# Editing a minibinder against a DUF1795 protein

The target is a DUF1795 domain containing protein from Actinomycetes.

Target sequence: MTTTLPVPIAFELPDGWRAAPPDGVGAPGAAFVALHPHPDAGFTANITVDGAFRPDPATLPEIADESVANLRGSAASVDVAERREVGSEDAPGLTQTLAISAIAGGVPRDLIQSQVYLSLLDVEDPSKRAVIRLILTVTAAQHGDVVEDFRDFVRTVRPDTP

Starting binder: LDVDDVNGNLNKLMGHGFDDDDDDDDDYLAIYVYYDDDDDDYIIELYSKNGMLKFLLSRRAIDEIVESLEDDDDDDGESYLERIFRRRRQ

A model of the two together, with the target as the first chain:
Amino acid sequence: MTTTLPVPIAFELPDGWRAAPPDGVGAPGAAFVALHPHPDAGFTANITVDGAFRPDPATLPEIADESVANLRGSAASVDVAERREVGSEDAPGLTQTLAISAIAGGVPRDLIQSQVYLSLLDVEDPSKRAVIRLILTVTAAQHGDVVEDFRDFVRTVRPDTP
Amino acid sequence: LDVDDVNGNLNKLMGHGFDDDDDDDDDYLAIYVYYDDDDDDYIIELYSKNGMLKFLLSRRAIDEIVESLEDDDDDDGESYLERIFRRRRQ
């Protein structure tokens, strides 16, 4: 049983990364999970994709704030190291990078999370909106090794053609 | 990496924001995708029992996102990541 995306999206995994069933790896809220092949002291870097229709008036910064608030409910600390709105009024996007101190797998970890938000607006009625979220989570020590993989992943994002 | 939570915290690290199973009966009857060379956009038409949605997915927005994901691109300031974790060390 897996969550589906509101809009059919396709992408290519970076070399070496492997898809994992989301509910089989503890991420039932994700539509897609990819795992890096080399754990760092027991932490496996991962890319997750989820999304939903968001017809409410919340802006992407407000939706990004929801994510930070949720993480702060379970992590020891969350700092927003960077946030940038990108795209245009017709195709809004947002990136943010979070520094997270949390217990993961029973171990205190310093994690970096790169989050990408894409809004898909209906051309006739922009209040009919879907939001797609792409997230890289990695230890701070390994971040420099995998950030280019995530950029490559995001670069491949496109509509899934039937 | 077994049937249990991979890192013991993966679902929590997603931020728990998008938990919408919106296709309880929302299969699309037809999906059309084409590319608008003038605006450099993908156009996605989704036909369901409730009507049609026509979304834009901007190639330019994706490219801007990719450029913004640089970790430490030598913008002549110190990395916020280095500063944050350096300040947390005892």

Nothing here is measured; every structure and outcome is a computed prediction.

## Round 1

Would I regret ordering H16K+I65L+L81A? Binder Ile65 rests on target Val86, Thr95, Val116 and Leu118, while Leu81 meets target Thr97 and Ile112, and His16 hardly engages.

No, predicted binding improves, and this becomes the parent, the design that receives further edits. Leu65 also reaches target Gly93 and Leu94, Ala81 meets target Ala140, and Lys16 stays peripheral. Leucine may fit these strands better, or alanine may make room for binder Tyr80, which now touches target Thr97.

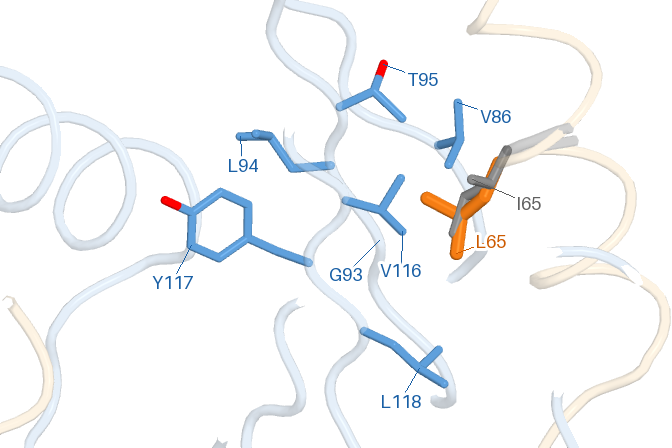
I65L, old side chain gray and new orange, with target residues including Val86, Gly93 and Leu94 in blue. Throughout, dashed lines are the polar contacts of just the one model drawn; some don't hold up in repeat predictions, and the text doesn't count them.

## Round 2

Is modelled binding worse or better with L65V+S68A+Y80P? Near binder Leu65, Ser68 hydrogen-bonds to target Thr95; Tyr80 bonds to target Glu82.

Neither: predicted binding is about equal, so the parent stays. Both bonds disappear, Val65 loses target Leu94, and Pro80 meets target Ala81. A new backbone bond from binder Leu56 to target Leu121 may compensate.

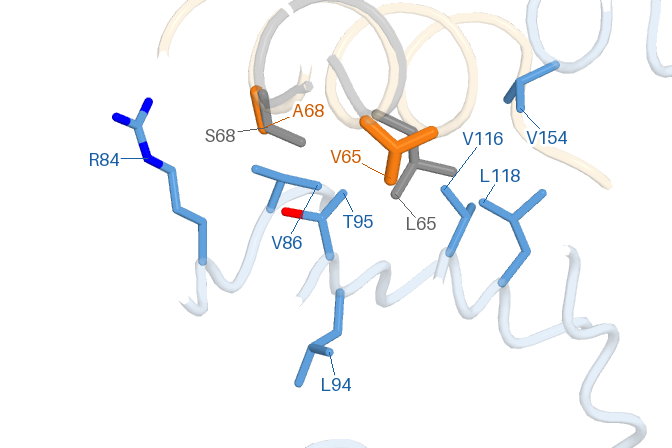
L65V+S68A beside target Arg84, Val86 and Thr95.

## Round 3

True or false: L65V+S68A+D71G is predicted to bind less tightly than the parent? Binder Leu65 and Ser68 share target Thr95, and Asp71 lies against target His143 and Val147.

False; modelled binding is roughly equal, and the parent stands. Val65 keeps most contacts, Ala68 leaves target Thr95, and Gly71 only grazes the surface. Neither the serine hydroxyl nor the aspartate seems essential.

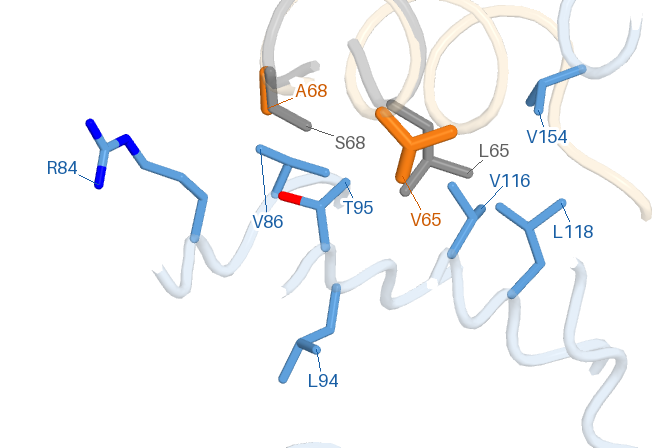
L65V+S68A with target Thr95, Val116 and Leu118.

## Round 4

L10Y+L56V+Y80A: keep or toss? Binder Leu10 touches target Val25 and Ala27, Leu56 target Val123, and Tyr80 target Glu82, Thr97 and His143.

Either, as predicted binding hardly moves; the parent remains. Tyr10 adds target Gly26 and Leu35, while Val56 and Ala80 nearly lose contact. The added ring may offset the trimmed side chains.

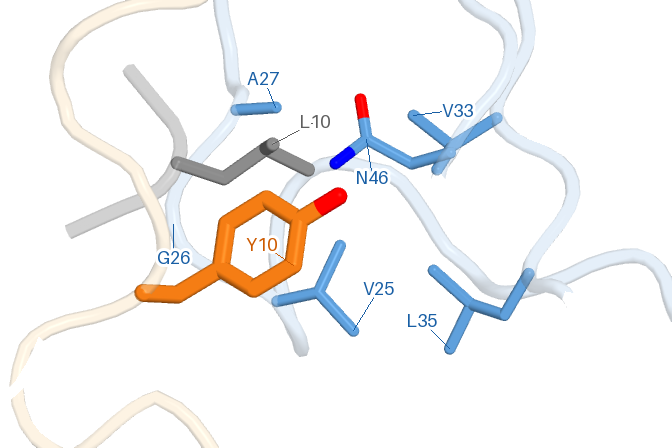
L10Y near target Val25, Gly26 and Leu35.

## Round 5

Is K16F+S68A+E70F expected to keep, gain or lose binding? Binder Lys16 skims target Asn70, Ser68 bonds to target Thr95, and Glu70 brushes target Arg151.

It is expected to keep it, and the parent is retained. Ala68 holds its contacts without the hydrogen bond. Neither phenylalanine settles against the target, so they probably bury little nonpolar surface.

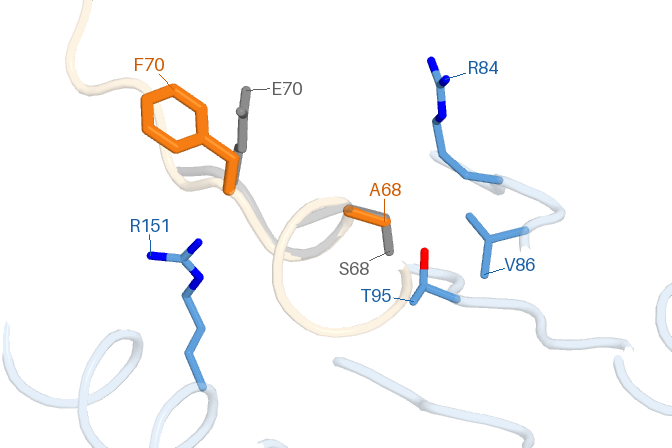
S68A+E70F beside target Arg84, Thr95 and Arg151.

## Round 6

Would I regret ordering D4Q+L13V+E64Q? Binder Asp4 grazes target Val25, Leu13 contacts target Leu111 and Gln113, and Glu64 bonds to the backbone of target Gly87.

Not really; computed binding is similar, and the parent stays. The binder shifts, leaving Val13 and Gln4 with faint contacts, while Gln64 preserves the bond. New contacts from binder Asn7 and Met14 may balance the losses.

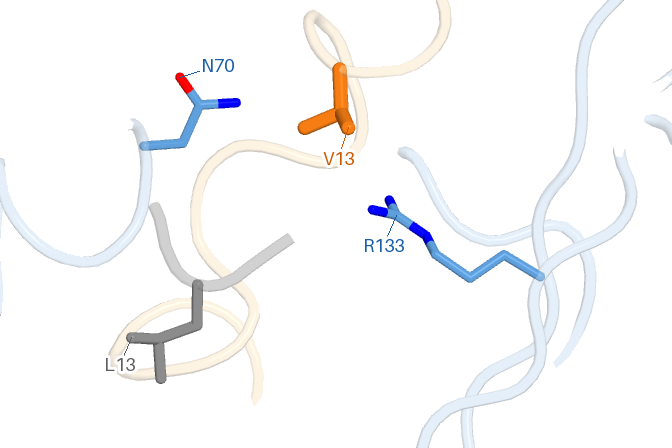
L13V near target Asn70 and Arg133, with the old binder overlaid on the new pose.

## Round 7

Is computed binding worse or better with K12H+L69Q+F85L? Binder Lys12 is peripheral, Leu69 nestles against target Thr95, Val116, Phe150 and Arg151, and Phe85 covers target Ala99, Ile100, Asp110, Leu111, Ile112 and Ala140.

Worse, by prediction, so the edits are dropped. The pose moves and His12 remains peripheral. Gln69 loses target Thr95 and Val116, and Leu85 retains only target Asp110 and Ala140. A polar amide and a smaller side chain plausibly cover these largely nonpolar patches less well, though their effects cannot be separated.

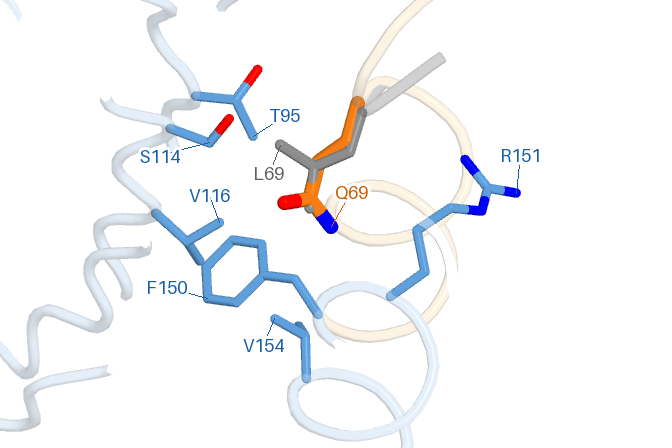
L69Q among target Val116, Phe150 and Arg151.

## Round 8

True or false: D20I+S68I+F85V is expected to bind less tightly than the parent? Binder Asp20 skims target Ala52, Ser68 bonds to target Thr95, and Phe85 fills the patch around target Ile112.

True, predicted binding weakens, and the parent stands. Ile20 hardly engages, Ile68 lacks the bond, and Val85 scarcely reaches the target. Since losing that bond was tolerated earlier, the missing ring is the likelier cause, although isoleucine's bulk could contribute.

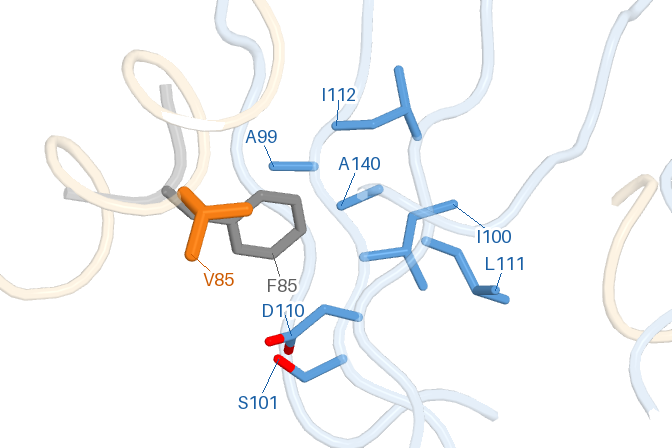
F85V facing target Ala99, Ile112 and Ala140.

## Round 9

N11D+L65I+D71V: keep or toss? Binder Asn11 shares a backbone bond with target Gly26, Leu65 covers the strands around target Val116, and Asp71 meets target His143 and Val147.

Either; modelled binding is essentially unaffected, so the parent continues. Asp11 and Val71 preserve their contacts, while Ile65 loses target Gly93, Leu94 and Leu118. A new salt bridge from binder Glu70 to target Arg151 may compensate, or leucine's extra reach may matter little.

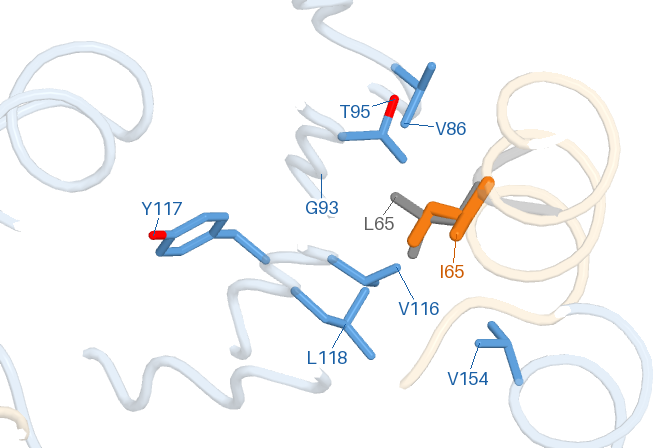
L65I beside target Val86, Val116 and Leu118.

## Round 10

Should I expect V3K+N7L+G15S to keep, gain or lose binding? Binder Val3 touches target Val25, Asn7 hydrogen-bonds to target Thr44 and Gly105, and Gly15 makes only glancing contact.

It is predicted to keep it, leaving the parent in place. Leu7 forfeits those bonds, and Lys3 and Ser15 find no lasting partner, suggesting that these loop positions contribute little.

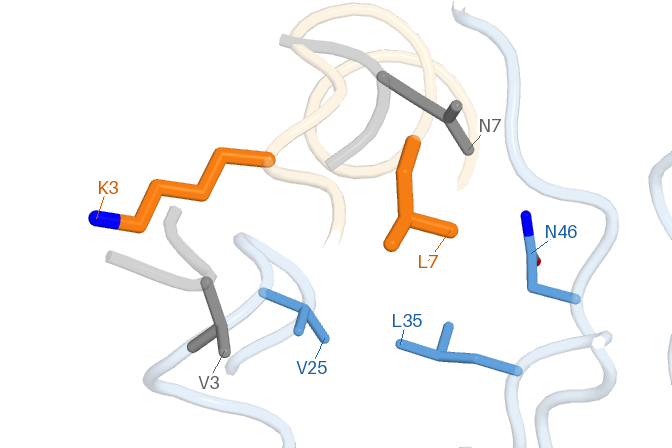
V3K+N7L near target Val25, Leu35 and Asn46, with the old binder overlaid on the new pose.

## Round 11

Would I regret ordering L46F+L65H+I84V? Binder Leu46 sits on target Val7 and Pro8, Leu65 among target Val86, Val116 and Leu118, and Ile84 on target Ala81 and Ile112.

Probably; predicted binding worsens, and the parent stays. His65 bonds to target Thr95 and the Tyr117 backbone, which may not repay burying a polar ring. Phe46 takes over target Phe53 from binder Leu53 and Phe55, and Val84 loses target Ile112, so any of the edits could be responsible.

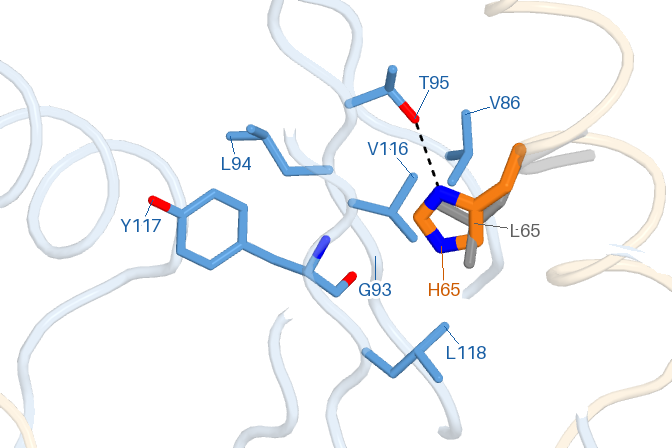
L65H with target Thr95, Val116 and Tyr117.

## Round 12

Is modelled binding worse or better with F18W+L53V+D71W? Binder Phe18 lies among target Ala52, Ile63 and Val131, Leu53 touches target Phe53, and Asp71 target His143.

Neither, by prediction, and the parent remains. Trp18 has no stable contact, Val53 almost none, and Trp71 adds target Ser114. The contacts do not explain why losing so much costs so little.

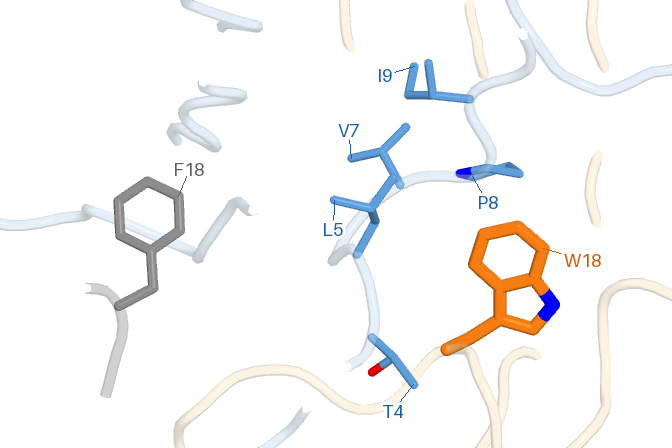
F18W with target Leu5, Val7 and Pro8, the old binder overlaid on the new pose.

## Round 13

True or false: K16A+L56I+R59Q is predicted to bind less tightly than the parent? Binder Lys16 brushes target Asn70, Leu56 touches target Val123, and Arg59 bonds to the backbone of target Arg155 and Val157.

False; computed binding is about level, so the parent holds. Ala16 settles on target Asn70, Ile56 keeps target Val123, and Gln59 disengages. Water may readily replace the arginine's bonds.

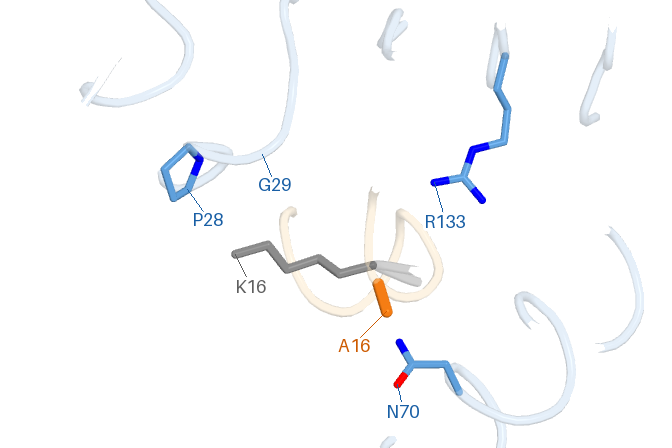
K16A near target Asn70 and Arg133.

## Round 14

F55L+E70R+D71V: keep or toss? Binder Phe55 contacts target Val7, Phe53, Leu120, Leu121 and Asp122, Glu70 skims target Arg151, and Asp71 meets target His143 and Val147.

Keep; predicted binding improves, making this the new parent. Leu55 retains target Val7, Leu120 and Asp122, Arg70 leans on target Arg151, and Val71 keeps target His143. Binder Glu67 gains a salt bridge with target Arg151, and Leu56 a backbone bond with target Leu121. That bond and D71V both appeared earlier without benefit, so F55L, E70R or the combination may be responsible.

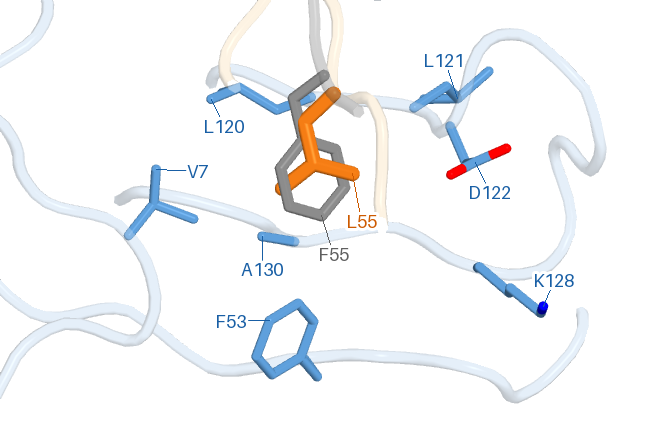
F55L among target Val7, Leu120 and Asp122.

## Round 15

Is K16L+K54E+F85N expected to keep, gain or lose binding? Binder Lys16 now contacts target Asn70 and Arg133, Lys54 pairs with the backbone of target Val123, and Phe85 spans the patch around target Ile112.

It is expected to lose binding, so the parent stays. Leu16 adds target Asp50, Glu54 keeps its backbone bonds but nears target Glu124, and Asn85 merely grazes target Ala140. Charge repulsion and the lost ring are both plausible causes.

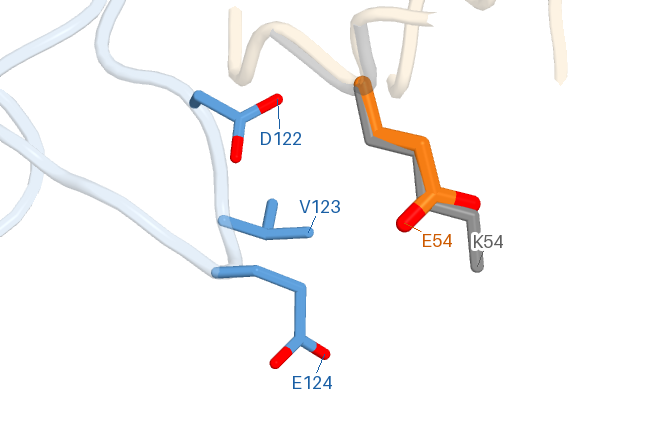
K54E beside target Asp122, Val123 and Glu124.

## Which design comes out best?

The round 14 design, carrying H16K+F55L+I65L+E70R+D71V+L81A, is predicted to bind far better than the start, with a confidently modelled interface.

Final binder: LDVDDVNGNLNKLMGKGFDDDDDDDDDYLAIYVYYDDDDDDYIIELYSKNGMLKLLLSRRAIDELVESLRVDDDDDGESYAERIFRRRRQ

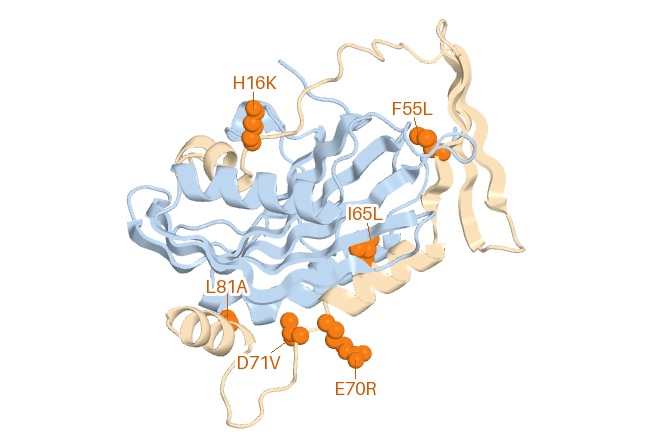
The final complex, target pale blue and binder pale orange, with side chains changed from the start as orange spheres.

## What does this target want from a binder?

The predictions favor nonpolar coverage of the target's strands, although no edit is tested alone. The strongest case is binder Phe85, over target Ala99 and Ile112: every variant lacking that ring fares worse. Binder position 65 suits an aliphatic leucine, isoleucine or valine, and 69 appears to prefer leucine to glutamine.

The best model also pairs the backbone of binder residues 54 and 56 with target Val123 and Leu121, places Leu55 between them, and sets binder Glu67 and Arg70 against target Arg151. Binder positions 16 and 71 accept varied side chains. The predictions argue against shrinking Phe85, putting polar groups at 65 or 69, and possibly placing an acid at 54 beside target Glu124.